The surface of Alba covered by this nanobody was largely helical, a patch of leucine, methionine and valine side chains bordered by serines, threonines, a tyrosine and an arginine. Alba is a DNA- and RNA-binding protein, here from Nitrososphaerota. All structures and binding effects described here were computed, not measured.

Target sequence: MTSENSNKSNITEERNIIFIGTKPIMSYVSATLTQLSTRPSITIKARGKRITQAVDVSQMIVKRMDTVGYVISDVRISSDSLTSQDGKQRNVSNMEIDITKE

Starting nanobody: QVQLVESGGGLVQAGGSLRLSCAASGSISDFILLGWYRQAPGKQRELVAAIFILGKIAYADSVKGRFTLSRDNAKNTVYLQMNSLKPEDTAVYYCNVLSDDDYWGQGTQVTVSS

The two are predicted to dock like this:
């Protein structure tokens, strides 16, 4: 095991990631809440046009649950250069949204 | 599919207690969240307490130690025991089940006088 030996002293950080795809938005809300039932945080990831859905999912959860301590704790954006099957380079936006119980 | 009926609200003096009940008419065994919201006049509806599908219970900080969420699966009923009530707890309390859909009761008024 490559990087795990460097952490043999104690603690392995685990994070669940929900990738936004083509399912209905409530499927992602349900999956995110299910993970938050056992974990202190979750990361929602999306690319391209799916970024709007990632924002929608995160807002539906945080607005429903802010009084019990769930917040958006970080938002990360980036852009990747990808080579399409036609050989052309395209830029694809990425977003990661962290929801954390404080 | 699921109908929720709240009861147990009313007038109570500060420091008093009330027990809210929420009877469900359909299956709630597949819930993702199950619990209580409240809405005071002129304010947004807010989560008071909820049970997650795997049994974790979360409480709003304003009610921790005073309110207790419980359920009776045989009666298909969710309870909110509210102790040490304060005037700021005055609101309409709504039962909620998030499952295949988002189900809400009609609400029950709780009024806490000083």
């Amino acid at each position: 095991m490559t990087s795990e030996n460097s952490n043999k002293s104690n603690i392995t950080e685990e994070r669940n990631i929900i990738f936004i795809g083509t399912k209905p938005i409530m499927s992602y809300v349900s999956a995110t809440l299910t993970q938050l039932s056992t974990r202190p945080s979750i990361t929602i990831k999306a690319r391209g046009k799916r970024i709007t859905q990632a924002v929608d999912v995160s807002q539906m959860i945080v607005k429903r649950m802010d009084t019990v301590g769930y917040v958006i704790s970080d938002v990360r954006i980036s852009s990747d250069s990808l080579t399409s099957q036609d050989g052309k380079q395209r830029n694809v936006s990425n977003m990661e949204i962290d929801i954390t119980k404080e | 599919q699921v109908q929720l009926v709240e009861s147990g609200g009313g007038l109570v003096q500060a420091g008093g207690s009330l027990r809210l009940s929420c009877a469900a008419s359909g299956s709630i065994s597949d819930f993702i969240l199950l619990g209580w919201y409240r809405q005071a006049p002129g304010k947004q509806r807010e989560l008071v307490a909820a049970i997650f599908i795997l049994g974790k219970i979360a409480y709003a900080d304003s009610v921790k130690g005073r309110f207790t969420l419980s359920r009776d699966n045989a009666k298909n009923t969710v309870y909110l025991q509210m102790n040490s009530l304060k005037p700021e707890d005055t609101a309409v309390y709504y039962c909620n089940v998030l499952s295949d859909d988002d189900y809400w009761g009609q609400g029950t008024q709780v009024t806490v006088s000083s």

Residues are numbered sequentially along each chain, not by an antibody scheme. At the start, binder Ile32, Leu33, Leu47 and Phe52 lay across target Leu33, Met65 and Val68, while binder Tyr37, Asn96 and Asp102 gathered around target Arg64. Each trial mutated the best design so far, called the parent.

The first trial made Ala58→Val in CDR2, and predicted affinity rose relative to the parent. Both side chains rested on target Val68, but valine's extra methyl groups probably fitted that nonpolar neighbor more closely. Nearby, binder Lys56 gained a hydrogen bond to the backbone of target Leu36. The mutation was carried forward.

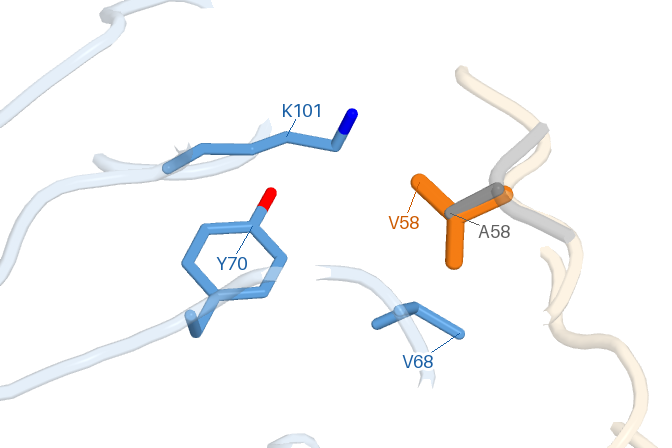
Ala58→Val, with the old side chain in gray, the new one in orange, and target Val68, Tyr70 and Lys101 in blue. Here and below, any dashes link polar atoms that lie close in one sampled model; some don't hold up in repeat predictions, and the text doesn't count them.

Lys56→Phe, also in CDR2, made predicted binding much weaker. Lysine had lain against target Ser37 and hydrogen-bonded to target Tyr70 and the Leu36 backbone. The phenyl ring, unable to form those bonds, kept only the Ser37 contact. Binder Leu33 also lost target Met65, and binder Phe52 lost target Tyr70, suggesting that the lysine helped seat its neighbors in this parent. Lysine stayed.

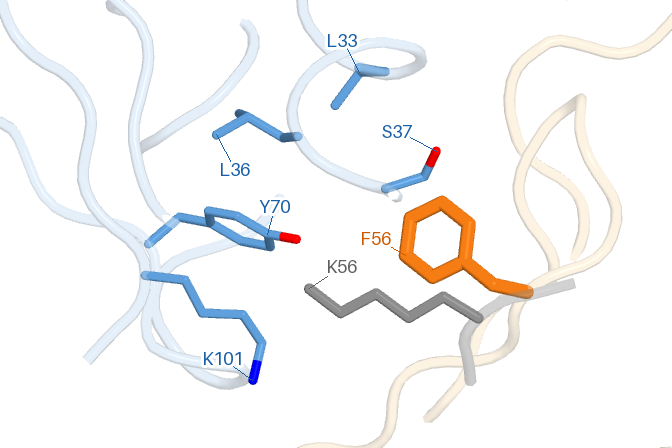
Lys56→Phe beside target Leu36, Ser37 and Tyr70.

Modelled binding after Phe52→Arg in CDR2 and Asp102→Asn in CDR3 was far weaker. Phe52 had spanned target Leu33, Ser37, Met65 and Tyr70, and Asp102 had formed a salt bridge with target Arg64. The variant could not be placed reliably, so its contacts were unknown. Putting a charge into a largely nonpolar site or removing the ion pair could each have hurt, and both mutations were dropped.

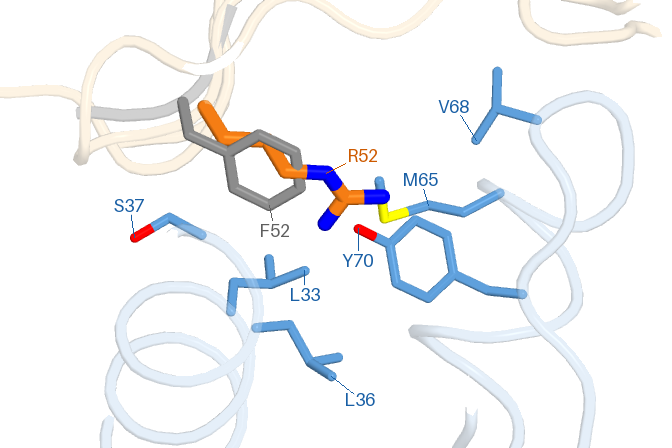
Phe52→Arg, overlaid on the parent's pose, among target Leu33, Ser37, Met65 and Tyr70.

When Leu33→Asn was made in CDR1, the nanobody was expected to bind far worse. Leucine had packed against target Met65, whereas the asparagine variant had no trustworthy pose. A polar amide was presumably a poor partner for methionine, since burying it sacrifices hydrogen bonds to water. The parent was retained.

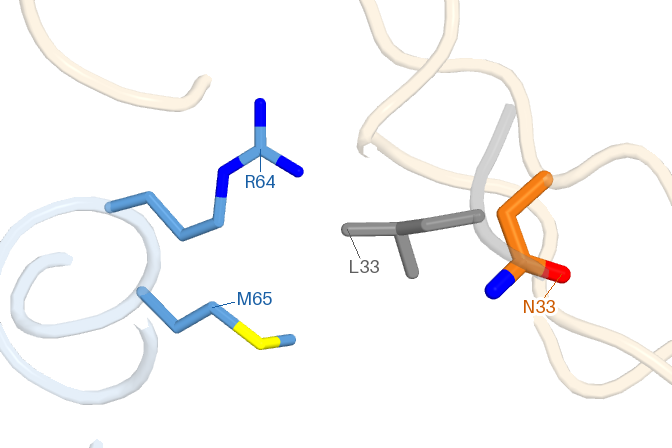
Binder Leu33→Asn, overlaid on the parent's pose, near target Arg64 and Met65.

Leu33→Thr, at the same position, was computed to be strongly unfavorable. The shorter threonine gave up target Met65 and only grazed target Leu33 and Arg64. Hydrogen bonds from binder Tyr37 to target Arg64 and from binder Lys56 to target Tyr70 also disappeared. This second rejection suggested that the position needed nonpolar bulk.

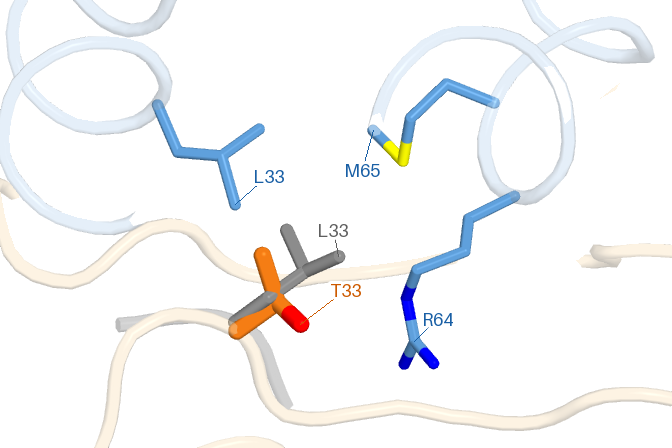
Binder Leu33→Thr with target Leu33, Arg64 and Met65.

Relative to the parent, Ile32→Val, Leu54→Ile and Asp102→Ser, one in each CDR, seemed to disfavor the modelled complex. Val32 preserved the contacts with target Ser30 and Leu33, and Ile54 settled on target Ser37, which leucine had only brushed. Ser102, however, replaced the salt bridge to target Arg64 with a hydrogen bond, and the contacts of binder Tyr37, Phe52 and Lys56 thinned. The lost charge was a plausible cause, though not an isolated one. None of the three was kept.

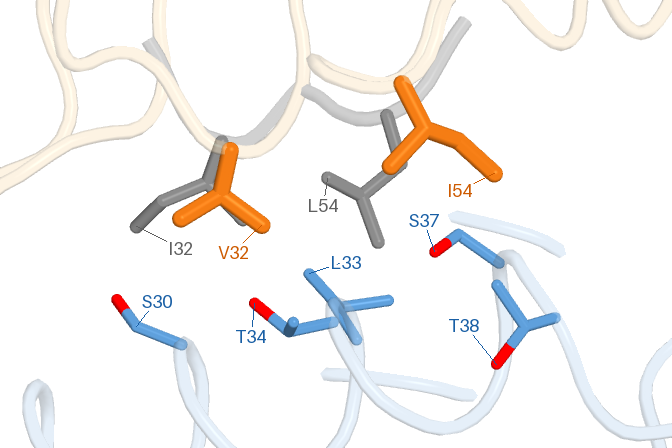
Ile32→Val and Leu54→Ile along target Ser30, Leu33, Thr34, Ser37 and Thr38.

Next came Tyr59→Ile in CDR2, which neither raised nor lowered predicted affinity appreciably. Tyrosine had skimmed target Thr67 and Val68, and isoleucine skimmed only Val68. Although binder Phe52 lost its contact with target Tyr70, this peripheral side chain appeared to matter little. The parent stood.

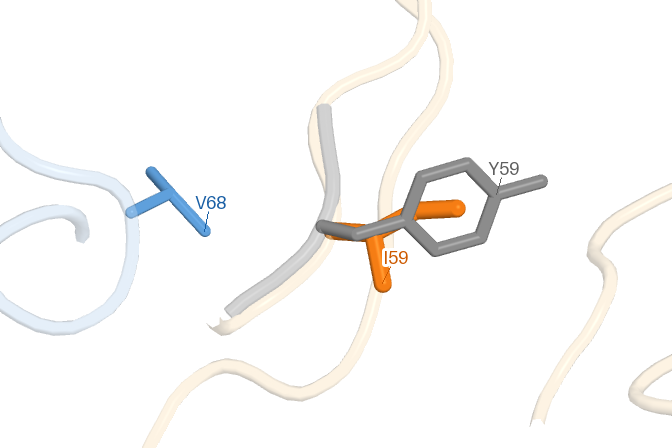
Tyr59→Ile next to target Val68.

Phe52→Leu, with Asn96→Glu and Ser99→Leu in CDR3, made computed binding weaker. Of the aromatic ring's broad footprint, Leu52 retained only target Met65. Glu96 turned a hydrogen bond with target Arg64 into a salt bridge, Leu99 just reached target Met26, and binder Ile53 and Leu54 gained packing around target Thr34. Against that, binder Tyr37 lost its hydrogen bond to target Arg64, as did binder Lys56 to target Leu36. The smaller side chain at 52 may have outweighed the gains, and the set was discarded.

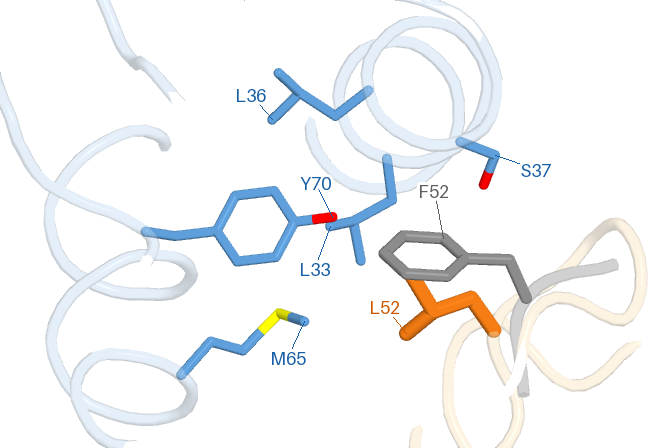
Phe52→Leu among target Leu33, Leu36, Ser37, Met65 and Tyr70.

Predicted binding after Leu54→Gly in CDR2 and Leu98→Ile in CDR3 was stronger. Leu54 had made only glancing contact with target Thr34, Ser37 and Thr38, so glycine gave up little. Ile98 packed against target Leu33 and Arg64, which leucine had merely brushed. Binder Leu33 gained target Leu33 and binder Phe52 gained target Leu36, while binder Lys56 slipped off target Ser37. The nonpolar center may have fitted more snugly, but neither mutation could be credited alone. Both entered the new parent.

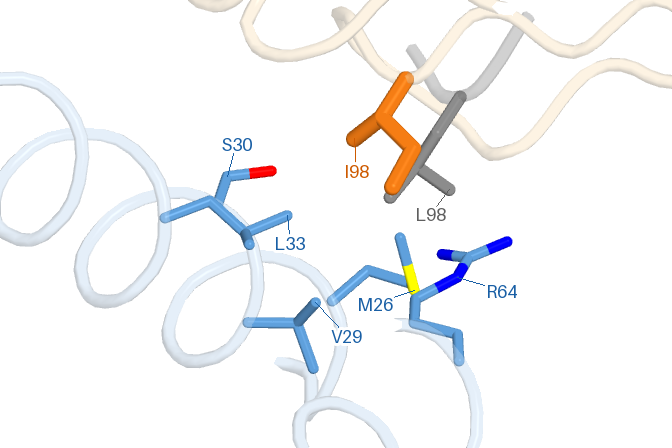
Leu98→Ile with target Met26, Val29, Leu33 and Arg64.

When Lys56→Phe was made in this new parent, the nanobody was predicted to bind far worse. The hydrogen bonds to target Leu36 and Tyr70 gave way to faint contacts with target Ser37 and Tyr70, and binder Leu33 parted from target Leu33. The ring again seemed to offer little in exchange, so lysine remained.

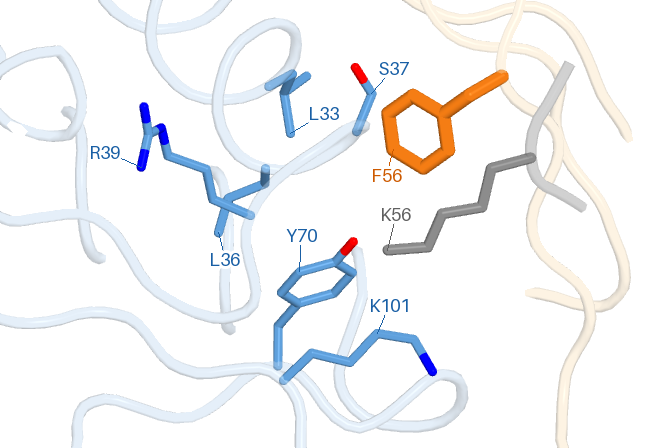
Lys56→Phe near target Leu36, Ser37, Arg39 and Tyr70.

The CDR1 pair Ile32→Asn and Leu33→Arg was computed to be highly unfavorable. Both original residues had covered target Leu33, and the leucine had also covered target Met65. The variant adopted a different pose, in which Arg33 had no lasting contact and Asn32 lay against target Phe19, hydrogen-bonding to its backbone. These polar side chains probably could not sustain the original hydrophobic fit, and the pair was rejected.

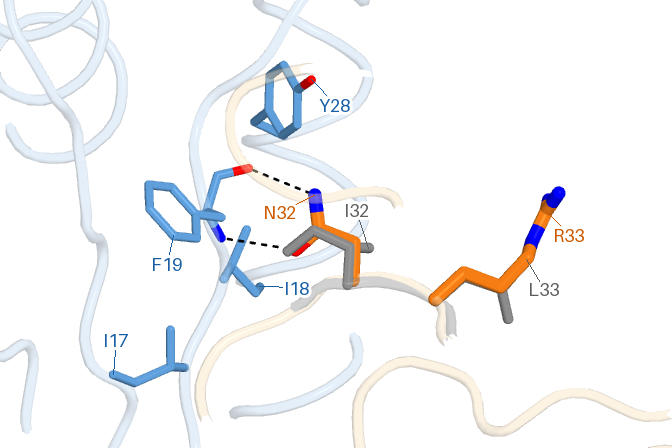
Ile32→Asn and Leu33→Arg, with the parent overlaid on the new pose, near target Ile17, Ile18, Phe19 and Tyr28.

The next trial combined Leu33→Phe, Tyr59→Asp and, in CDR3, Asp101→Gly, and predicted affinity rose. Phe33 held the same partners as leucine, target Leu33 and Met65, but with a broader nonpolar face. Asp59 only grazed target Val68, and Gly101 gave up a slight contact with target Met26. Binder Lys56 regained target Ser37, while binder Ile98 lost target Arg64. The ring was an appealing explanation, given how polar residues had fared there, but it was not tested alone. All three mutations were carried forward.

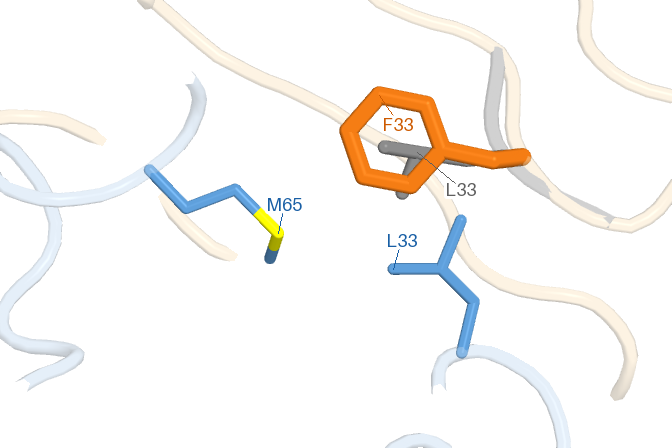
Binder Leu33→Phe against target Leu33 and Met65.

On this parent, Lys56→Phe made little difference to predicted binding. The hydrogen bonds to target Leu36 and Tyr70 were lost as before, but the ring now lay against target Lys101 as well as Ser37, and no contacts were lost elsewhere. The added packing, or a center steadied by binder Phe33, may have compensated. A mutation's cost thus depended on its background. With no gain, the parent stayed.

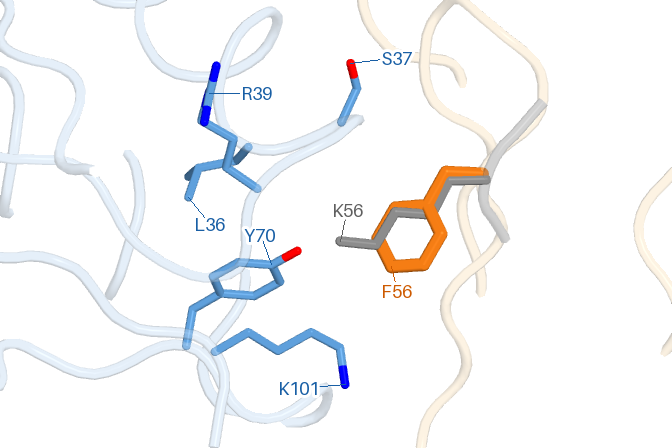
Lys56→Phe with target Leu36, Ser37, Tyr70 and Lys101.

Modelled binding after Leu34→Glu, Lys56→Phe and Ser99→Gly was far weaker, and no dependable pose emerged. Binder Leu34, in CDR1, had made no steady target contact, Ser99 had only brushed target Ser30, and replacing Lys56 had just been tolerated. The contacts therefore did not explain the result, although a charge at 34 might have disturbed the nanobody's own fold. The variant was dropped.

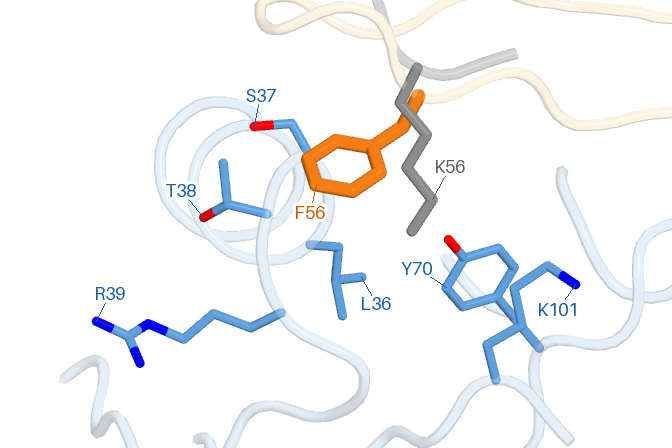
Lys56→Phe, overlaid on the parent's pose, near target Leu36, Ser37, Tyr70 and Lys101.

When Ile32→His and Lys56→Phe were made together, the nanobody was expected to bind about equally well. His32 kept target Ser30 but traded packing on target Leu33 for a hydrogen bond to target Thr34, and Phe56 retained only target Ser37. Binder Ile98 picked up target Val29, and the backbone of binder Ser99 bonded to target Ser30. Gains and losses apparently balanced, and the parent was unchanged.

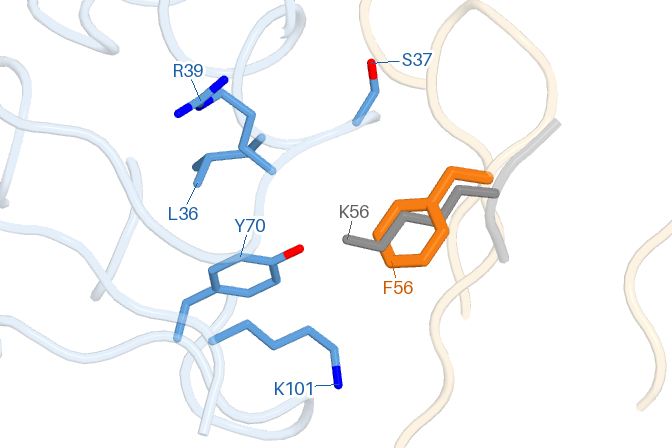
Lys56→Phe beside target Leu36, Ser37, Arg39 and Tyr70.

Ile32→His with the reversions Asp59→Tyr and Gly101→Asp was predicted to be unfavorable. Histidine again exchanged target Leu33 for Thr34, and binder Ser99 again bonded to target Ser30. The restored Tyr59 and Asp101 made only marginal contact with target Val68 and Met26, respectively. This trial could not apportion the loss, and none of its mutations was kept.

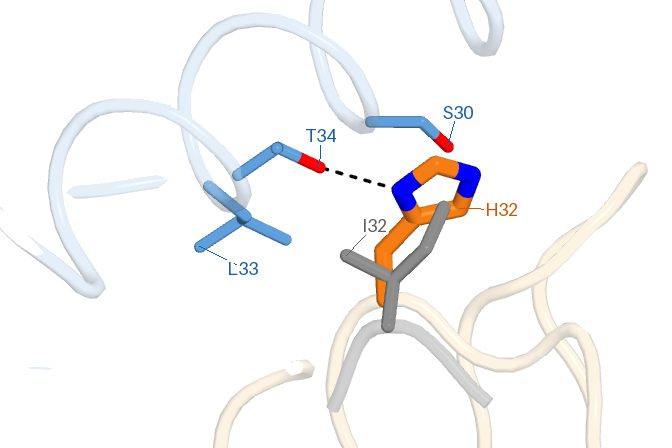
Ile32→His with target Ser30, Leu33 and Thr34.

Ser99→Gly alone seemed to leave modelled complex formation essentially unaffected. Glycine, like serine, just touched target Ser30, although binder Ile32 lost its own contact there. The mutation was not adopted. Its tolerance pointed to Leu34→Glu, or to the combination, as the trouble in the earlier triple mutant.

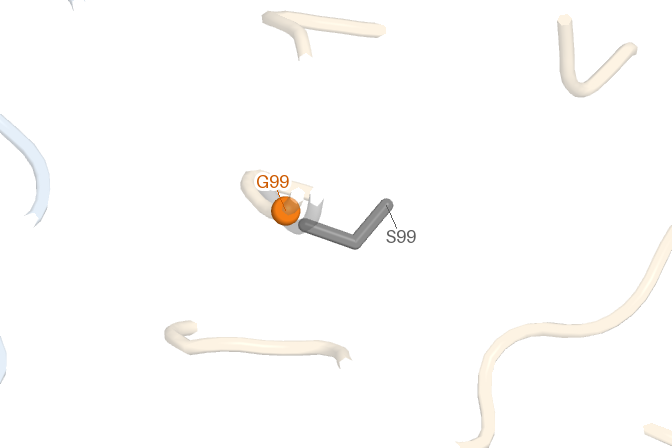
Ser99→Gly, with no target residue close enough to be drawn.

Ile32→His was then tried alone, and it lowered predicted affinity. Histidine gained its hydrogen bond to target Thr34, and binder Ser99 its backbone bond to target Ser30, but isoleucine's packing on target Leu33 was lost. Hydrogen bonds compete with water and probably did not repay that loss. The extra contact with target Val29 may have offset it when Phe56 was also present. Isoleucine stayed.

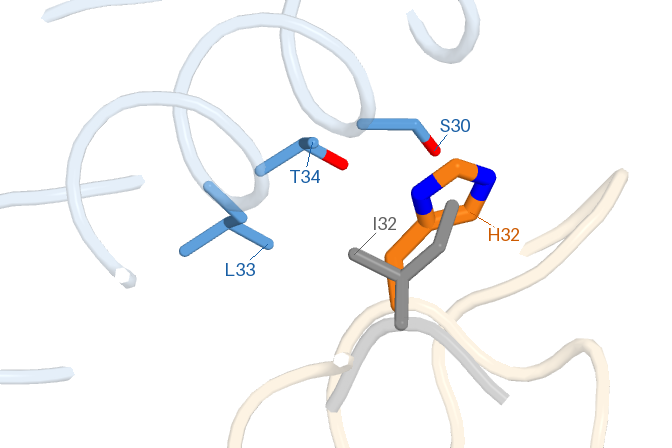
Ile32→His near target Ser30, Leu33 and Thr34.

The best design overall carried Leu33→Phe, Leu54→Gly, Ala58→Val, Tyr59→Asp, Leu98→Ile and Asp101→Gly. It was predicted to bind far better than the starting nanobody, with a confidently modelled interface.

Final sequence: QVQLVESGGGLVQAGGSLRLSCAASGSISDFIFLGWYRQAPGKQRELVAAIFIGGKIVDADSVKGRFTLSRDNAKNTVYLQMNSLKPEDTAVYYCNVISDGDYWGQGTQVTVSS

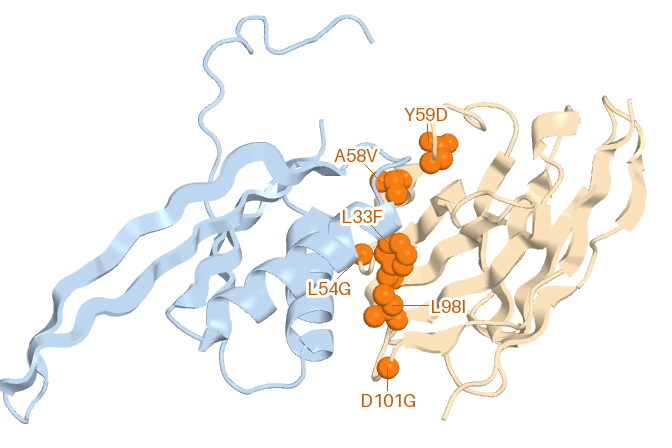
The final complex, with the target in pale blue, the binder in pale orange, and side chains that differ from the start as orange spheres.

The predictions favored a binder that covered target Leu33 and Met65 with large nonpolar side chains: isoleucine at binder position 32 and phenylalanine at 33 and 52. Beside them, binder Val58 suited target Val68 better than alanine, while the unmutated framework residue Leu47 spanned target Met65 and Val68. At the polar edges, the best design kept Tyr37 and a negatively charged Asp102 against target Arg64, although that charge was never tested alone. It also kept Lys56 bonded to target Leu36 and Tyr70, where phenylalanine was at best neutral. Binder positions 54, 59, 99 and 101 appeared permissive, and isoleucine at 98 accompanied a gain. The predictions argued against polar or charged residues at binder positions 32 and 33 and, less directly, against shrinking or charging Phe52 or placing a charge at 34. New polar contacts brought no predicted improvement when they came at the expense of the hydrophobic center.